# Side-chain swaps in a minibinder against a glutaredoxin domain-containing protein

Target, a glutaredoxin domain-containing protein: MNAVIYSNGSQECERMASLLKSLGGEFHEYKLDQHFTKQQFQMEFGGDAHYPQCAIGNKHIGDLKETLKYLSDRGMLL

Starting minibinder: MSGKKYLNRLMRLAKYLRKKMKGKRLKTAAKILEIIIQGFPSDEEAKKHLPKVESLIKKAIKEGSLEAIIKAMKYILAQ

This is the structural model for those sequences.
């Protein structure tokens, strides 16, 4: 599983990273104002999007709750 | 700062579940359940679901099964 996290360093972002680490897949964390700007984030995910955002295999999944539900629905949480 | 009484109670029970689970797969499942519990937006939400979530975790401890842990995960994620 090839995952990307778009992060602003919040606790929710840390939980997303911990989730993906626990699943044993490779993931990369892109950090606000290091790898992308707020404008780029909003253009990609929408003006109402909040952190974190996850993409898996170049498919945008969503925030932590959406990612957990996505993985759960597909039996990928285990 | 607001108390995290009910969240902490759930976290203690979930950590005990992880200690009791045998093998990597069950311990990983229990760890993910801890992450899901930490995702409650407030202690009030944790309190609201406390009876059912505790019941599901206690059942998972008793059964020692992946299915029981997944049931607890799915309940919380549906809320």
């Amino acid at each position: 599983m090839n995952a990307v996290i778009y992060s602003n360093g919040s606790q929710e972002c840390e939980r997303m990273a911990s989730l993906l680490k626990s699943l044993g897949g490779e993931f990369h964390e892109y950090k606000l104002d290091q790898h992308f700007t707020k404008q780029q984030f909003q253009m990609e995910f929408g003006g109402d999007a909040h952190y974190p955002q996850c993409a898996i295999g170049n498919k945008h999944i969503g925030d932590l709750k959406e990612t957990l539900k996505y993985l759960s629905d597909r039996g990928m949480l285990l | 700062m607001s108390g995290k009484k009910y969240l902490n109670r759930l976290m203690r029970l979930a950590k005990y579940l992880r200690k009791k689970m045998k093998g990597k797969r069950l311990k990983t499942a229990a760890k993910i359940l801890e992450i899901i519990i930490q995702g409650f937006p407030s202690d009030e939400e944790a309190k609201k679901h406390l009876p059912k979530v505790e019941s599901l975790i206690k059942k998972a401890i008793k059964e020692g099964s992946l299915e029981a842990i997944i049931k607890a995960m799915k309940y919380i994620l549906a809320q």

All structures of the complex were modelled, and the binding outcomes were predicted from them, not measured.

## Helices 2 and 4 at the target surface

The first variant was Leu77Ile, in binder helix 4, where the leucine rested against target Leu68. In simulations of the complex, it was predicted to bind more favorably than the starting design and became the current lead. Isoleucine kept that contact and also reached target Lys69, suggesting that its branching fitted this surface better.

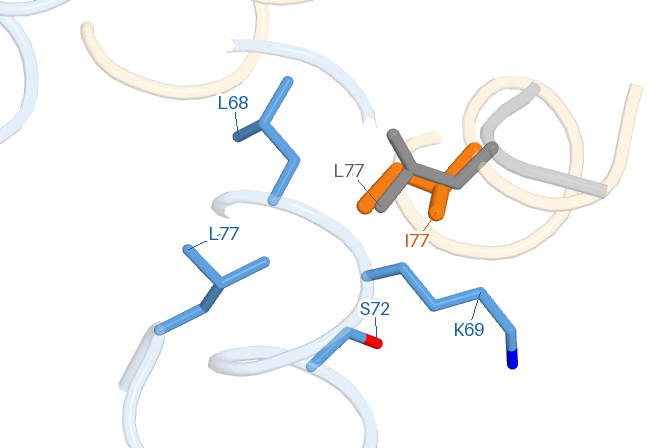
Leu77Ile, with the old side chain in gray, the new one in orange, and target Leu68, Lys69, Ser72 and Leu77 in blue. Only one of the repeated predictions is pictured each time, with dashes for its possible hydrogen bonds; only those that persist from model to model count as bonds in the text.

Ile35Thr changed a helix 2 residue that lay across target Arg15, Ser18 and Leu19. The binder ended up with far worse predicted binding than the current lead. No reliable pose emerged, but the smaller, more polar threonine probably could not cover the same nonpolar surface.

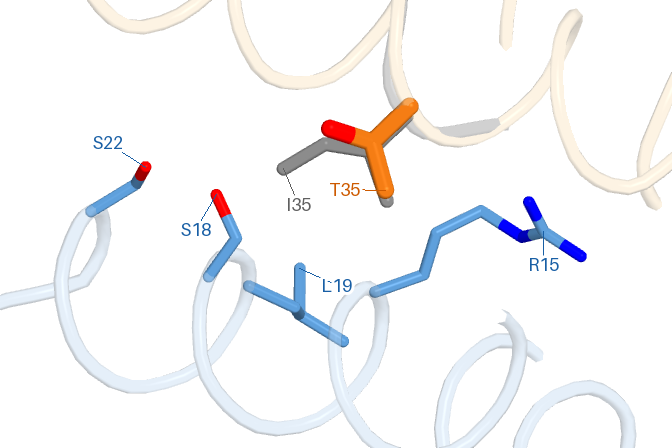
Ile35Thr laid onto the lead's pose, with target Arg15, Ser18, Leu19 and Ser22.

Ala29Ile enlarged a helix 2 side chain that just grazed target Leu78. Carrying it, the binder was predicted to bind far worse than the current lead. The complex could not be modelled with confidence; there may have been too little room for a branched side chain.

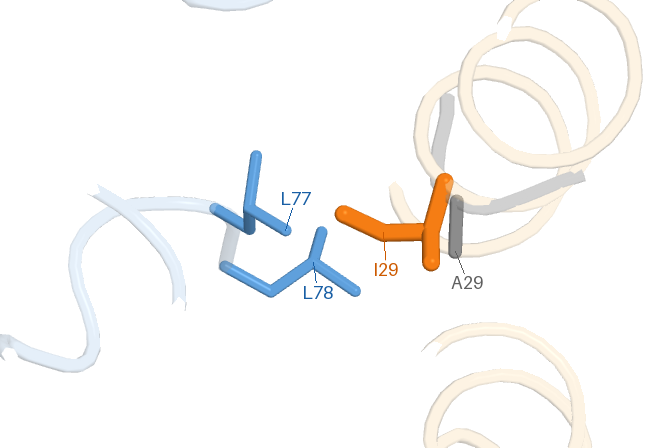
Ala29Ile laid onto the lead's pose, with target Leu77 and Leu78.

Ile35Asp put an acid where isoleucine had met target Arg15, Ser18 and Leu19. With this swap introduced, predicted affinity fell. The binder adopted a different pose, with the aspartate forming a salt bridge to target Arg15. Pairing the charges apparently did not repay the lost hydrophobic packing.

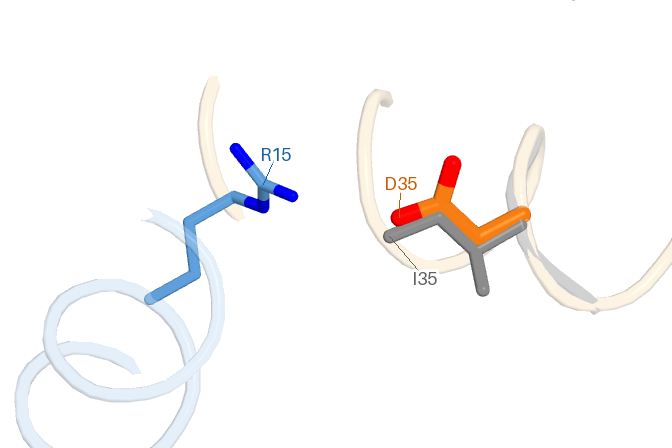
Ile35Asp and target Arg15, with the earlier binder laid onto the new pose.

Ile36Lys replaced the helix 2 residue that leaned on target Leu68. This binder was a far weaker predicted hit than the current lead. Its placement was uncertain, but a likely cause was the cost of stripping water from a charged group to bury it against leucine.

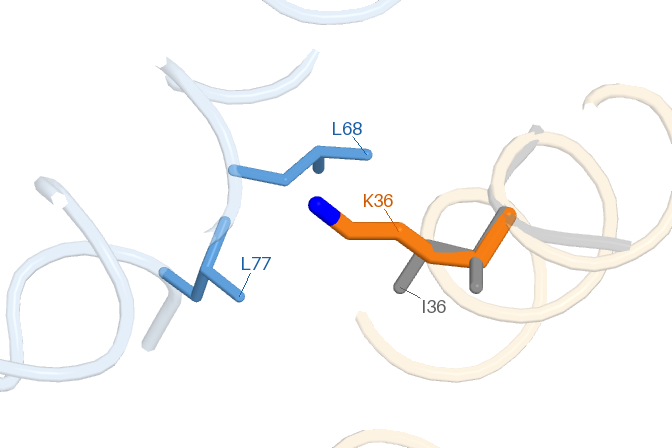
Ile36Lys laid onto the lead's pose, with target Leu68 and Leu77.

Lys31Gln altered a helix 2 residue that only brushed target Ser18 and Ser22. The predicted verdict was neutral, and the swap was not kept. Glutamine hydrogen-bonded to target Ser22, while binder Ile70 lost its contact with target Leu78. These changes may have cancelled, or an exposed hydrogen bond may have been worth little in competition with water.

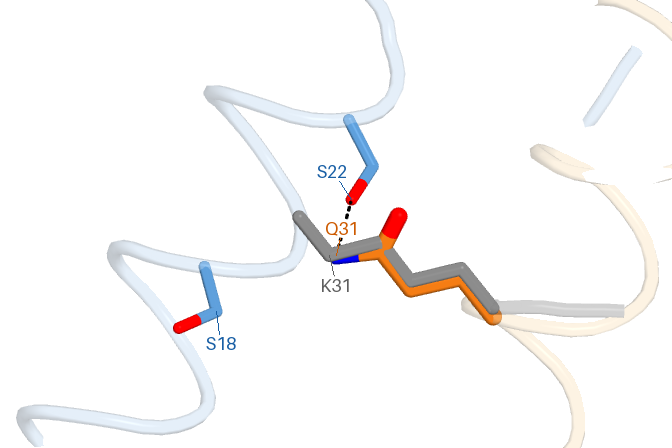
Lys31Gln beside target Ser18 and Ser22.

Ile77Gln placed an amide where isoleucine had covered target Leu68 and Lys69. In simulations, the variant was predicted to bind less favorably than the current lead. Glutamine made a hydrogen bond to target Ser72 instead, and binder Ile32 came away from target Leu23. The polar contact seemed a poor exchange for the nonpolar ones.

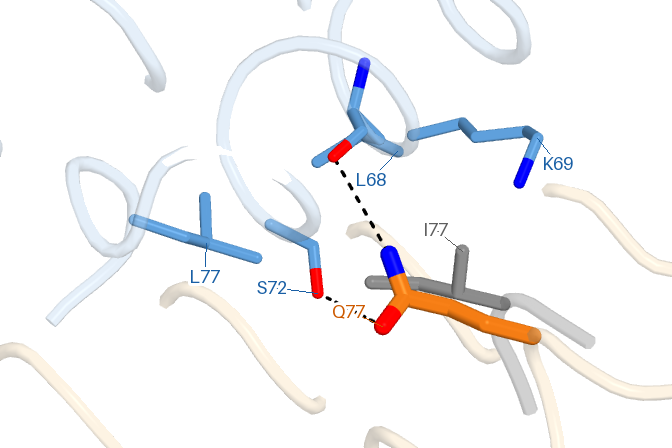
Ile77Gln with target Leu68, Lys69, Ser72 and Leu77.

Ile35Gln brought a neutral, polar side chain to the contact with target Arg15, Ser18 and Leu19. The binder ended up with worse modelled binding. Its pose shifted, and the glutamine hydrogen-bonded to target Arg15. Binder Ile70 gained a contact with target Leu77, and binder Lys74 a hydrogen bond to the backbone of target Leu78. However, binder Ile32, Ile36 and Gln38 parted from target Leu23, Leu68 and Arg15, respectively. The losses along helix 2 probably outweighed the gains on helix 4.

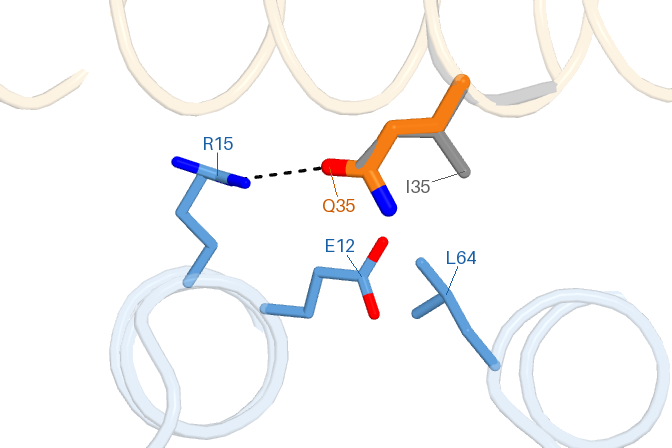
Ile35Gln and target Glu12, Arg15 and Leu64, with the earlier binder laid onto the new pose.

Lys31Gly removed the side chain that skimmed target Ser18 and Ser22. Carrying it, the binder was predicted to bind like the current lead, which stayed in place. Glycine made no lasting target contact, so the lysine had probably contributed little.

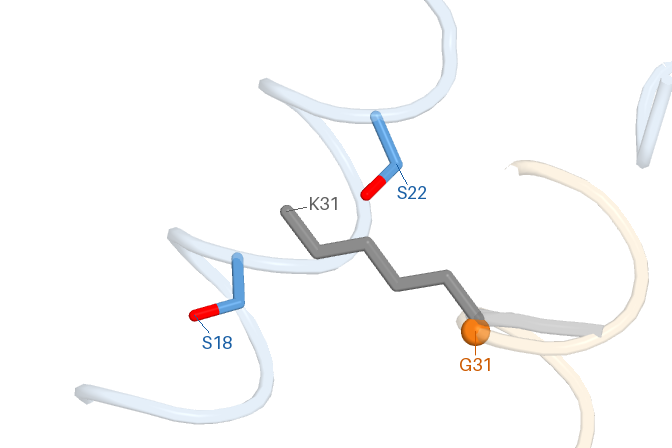
Lys31Gly beside target Ser18 and Ser22.

Ile77Arg put a long, positive side chain in place of the isoleucine on target Leu68 and Lys69. With it introduced, computed affinity fell sharply. There was no dependable pose to inspect, though arginine plausibly suited neither the nonpolar leucine nor the like-charged lysine.

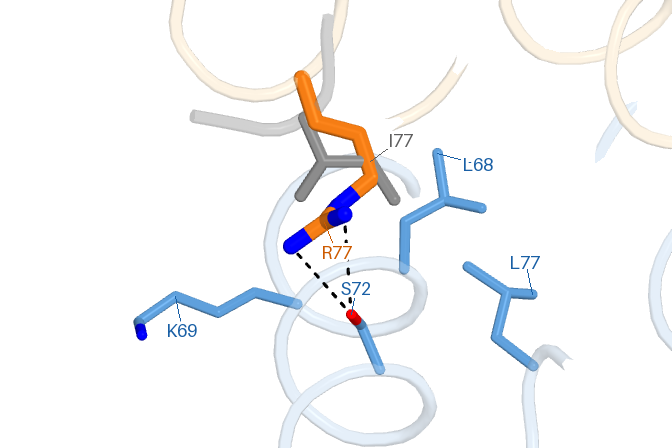
Ile77Arg with target Leu68, Lys69, Ser72 and Leu77.

## Along helix 2 and across to binder position 77

Arg25Val changed an early helix 2 residue that had no persistent contact with the target. The binder was a comparable predicted hit to the current lead, and the swap was left behind. Valine did not engage the target either, consistent with a position outside the interface.

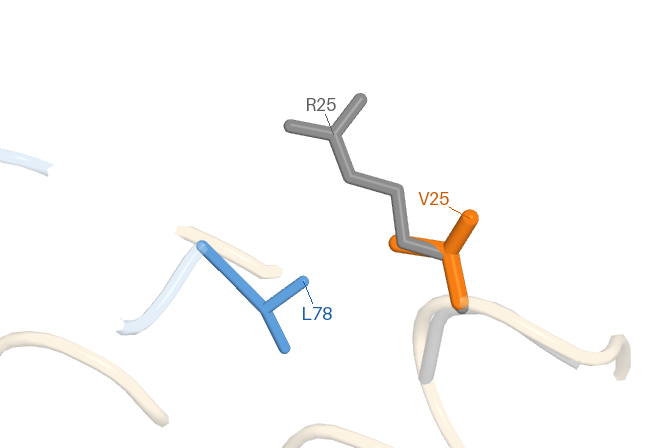
Arg25Val with target Leu78.

Ile35Met offered another hydrophobic side chain to the patch that isoleucine occupied, target Arg15, Ser18 and Leu19. The predicted verdict was a large loss. No trustworthy pose was available to explain it. Taken with the threonine, aspartate and glutamine variants, it suggested that the site needed isoleucine's compact, branched shape as well as its nonpolar character.

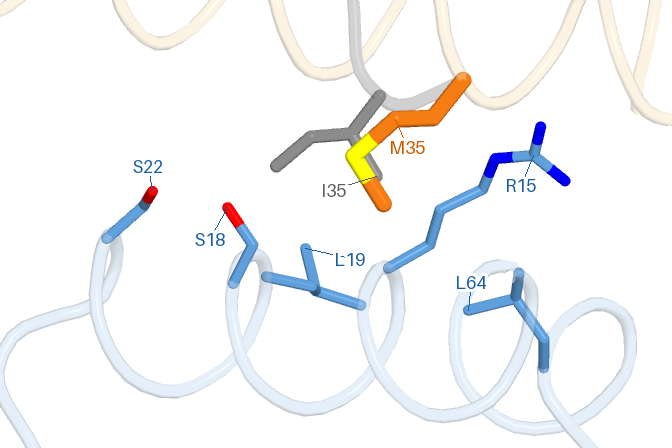
Ile35Met with target Arg15, Ser18, Leu19, Ser22 and Leu64.

Ile77Tyr set an aromatic ring where isoleucine had touched target Leu68 and Lys69. In simulations, this variant was predicted to bind far less favorably than the current lead. The binder could not be placed reliably, perhaps because the ring was too bulky to let helix 4 sit close.

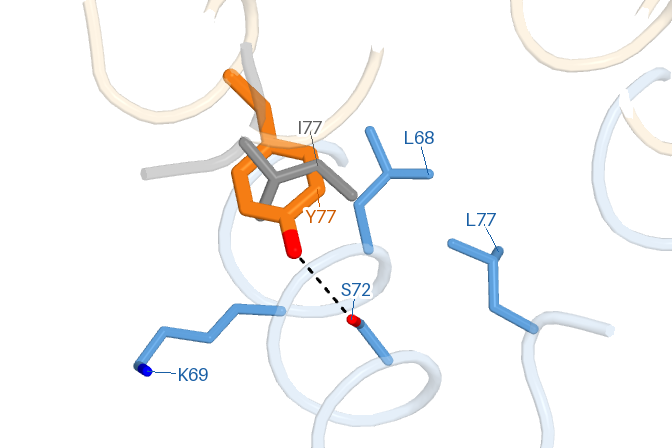
Ile77Tyr with target Leu68, Lys69, Ser72 and Leu77.

Gly39Tyr added a large side chain late in helix 2, where glycine had scarcely reached target Arg15. The binder ended up with worse predicted binding. Tyrosine lay against target Leu64 and Lys65, but binder Ile77 lost touch with target Lys69. The ring may have made its own contacts at the expense of the fit elsewhere.

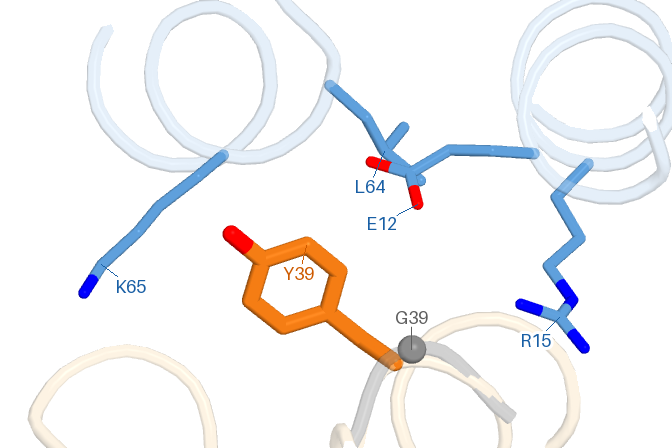
Gly39Tyr with target Glu12, Arg15, Leu64 and Lys65.

Ile77Lys exchanged the isoleucine against target Leu68 and Lys69 for a flexible, positive side chain. Carrying it, the binder was expected to bind far worse than the current lead. As with arginine, the pose was unresolved, and lost packing together with charge repulsion was a plausible cause.

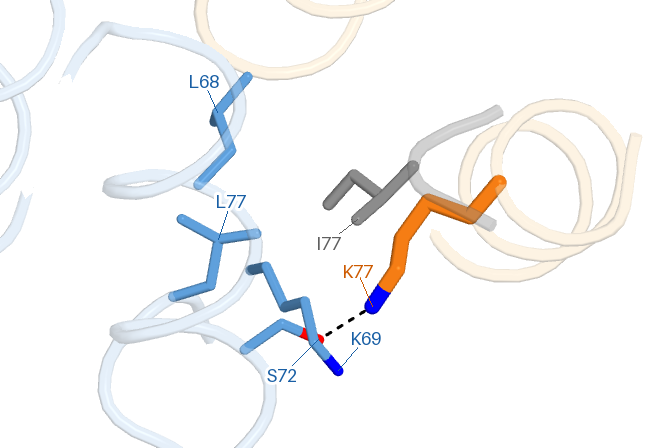
Ile77Lys with target Leu68, Lys69, Ser72 and Leu77.

## The target's terminal loop and the helical surface beside it

Ile70Lys changed the helix 4 residue that sat against target Leu78. With this swap introduced, predicted affinity rose, and Ile70Lys/Leu77Ile became the current lead. Lysine still lay against that leucine and added a hydrogen bond to its backbone. Its hydrocarbon stem probably preserved the packing while its amine found a polar partner at the end of the target chain.

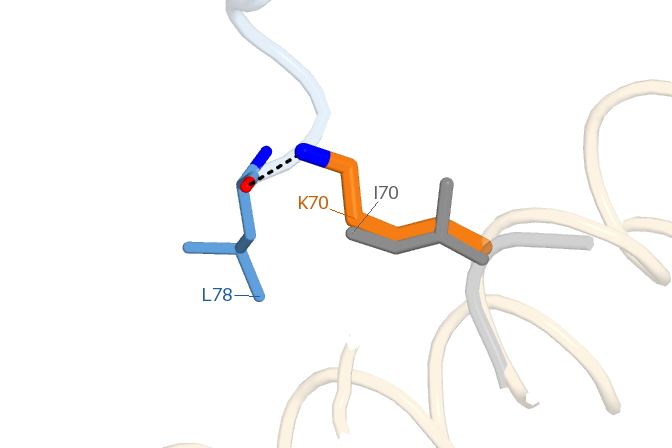
Ile70Lys beside target Leu78.

Gly39Thr added a small, branched side chain where the glycine of the current lead had no stable target contact. This binder was a far stronger predicted hit, and Gly39Thr/Ile70Lys/Leu77Ile became the current lead. Threonine settled against target Leu64, and binder Gln38 gained a hydrogen bond to target Arg15. Unlike tyrosine, threonine seemed small enough to fill the space without disturbing other contacts. Replacing a flexible glycine may also have steadied the backbone.

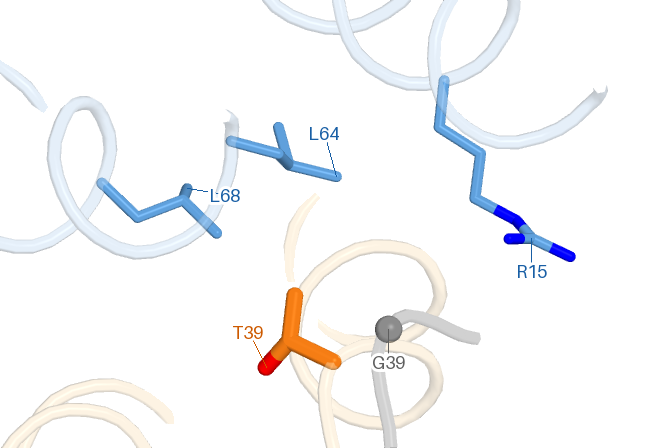
Gly39Thr with target Arg15, Leu64 and Leu68.

Ile77Glu brought a negative charge to the site where isoleucine met target Leu68 and Lys69. The predicted verdict was a large loss. Glutamate hydrogen-bonded to target Ser72 with no salt bridge to target Lys69, and binder Ile32 lost its contact with target Ser22. Since both signs of charge had fared poorly, missing nonpolar fit seemed a better explanation at this position than repulsion alone.

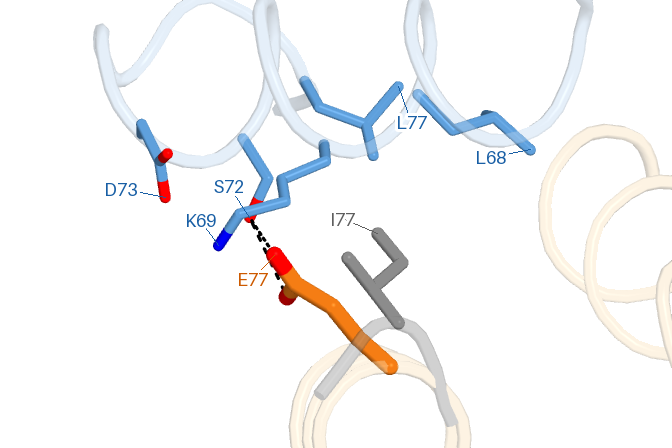
Ile77Glu with target Leu68, Lys69, Ser72, Asp73 and Leu77.

Lys31Asn shortened a side chain that made only glancing contact with target Ser18. In simulations, the variant was predicted to bind about as favorably as the current lead and was not carried forward. Asparagine held no consistent target contact, again suggesting that this position mattered little.

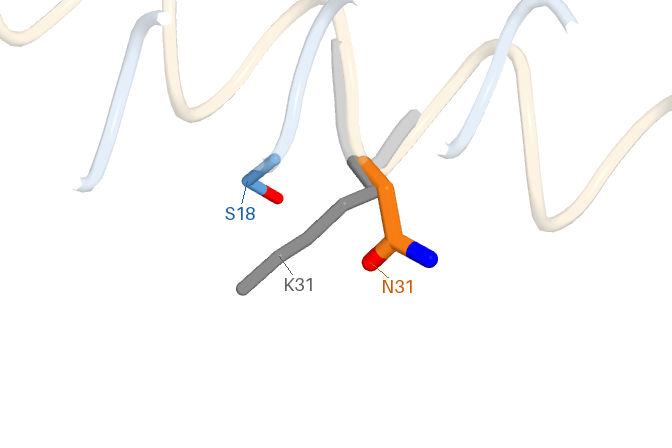
Lys31Asn beside target Ser18.

## The whole interface

The best design was Gly39Thr/Ile70Lys/Leu77Ile, which was predicted to bind far better than the starting minibinder.

Its sequence: MSGKKYLNRLMRLAKYLRKKMKGKRLKTAAKILEIIIQTFPSDEEAKKHLPKVESLIKKAIKEGSLEAIKKAMKYIIAQ

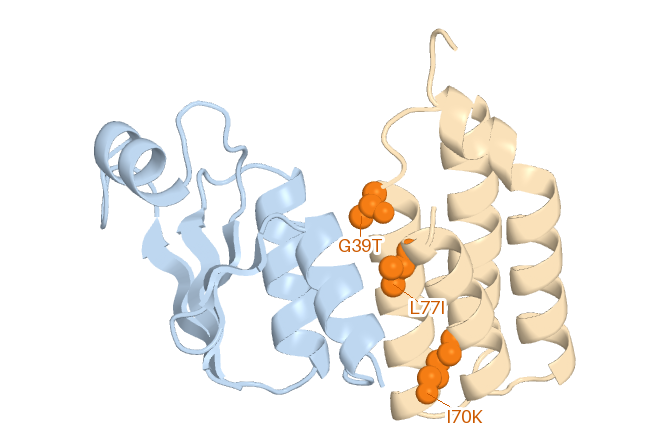
The final complex, with the target in pale blue, the binder in pale orange, and the side chains changed by Gly39Thr/Ile70Lys/Leu77Ile as orange spheres.

The predictions favored a mostly aliphatic face on binder helix 2. In the final model, binder Ile32 met target Leu19, Ser22 and Leu78, binder Ile35 met target Ser18, Leu19 and Leu64, and binder Ile36 met target Leu68. Flanking them, binder Thr28 rested on target Ser22, binder Gln38 lay along and hydrogen-bonded to target Arg15, and binder Thr39 touched target Leu64. Binder positions 28, 32 and 38 were never varied, so their roles were inferred from contacts alone. At binder position 39, a small side chain was preferred to either glycine or a large ring.

On helix 4, the models favored isoleucine at binder position 77, against target Leu68 and Lys69, and lysine at binder position 70, where one side chain could both cover target Leu78 and bond to its backbone. Binder positions 25 and 31 tolerated the swaps tried without benefiting from them.

The predictions argued against bulk at binder position 29, lysine at 36, and polar, charged, long or aromatic replacements of the kinds tried for the isoleucines at 35 and 77. New polar bonds accompanied better predicted binding when they were added to existing packing, and did not when they came at its expense.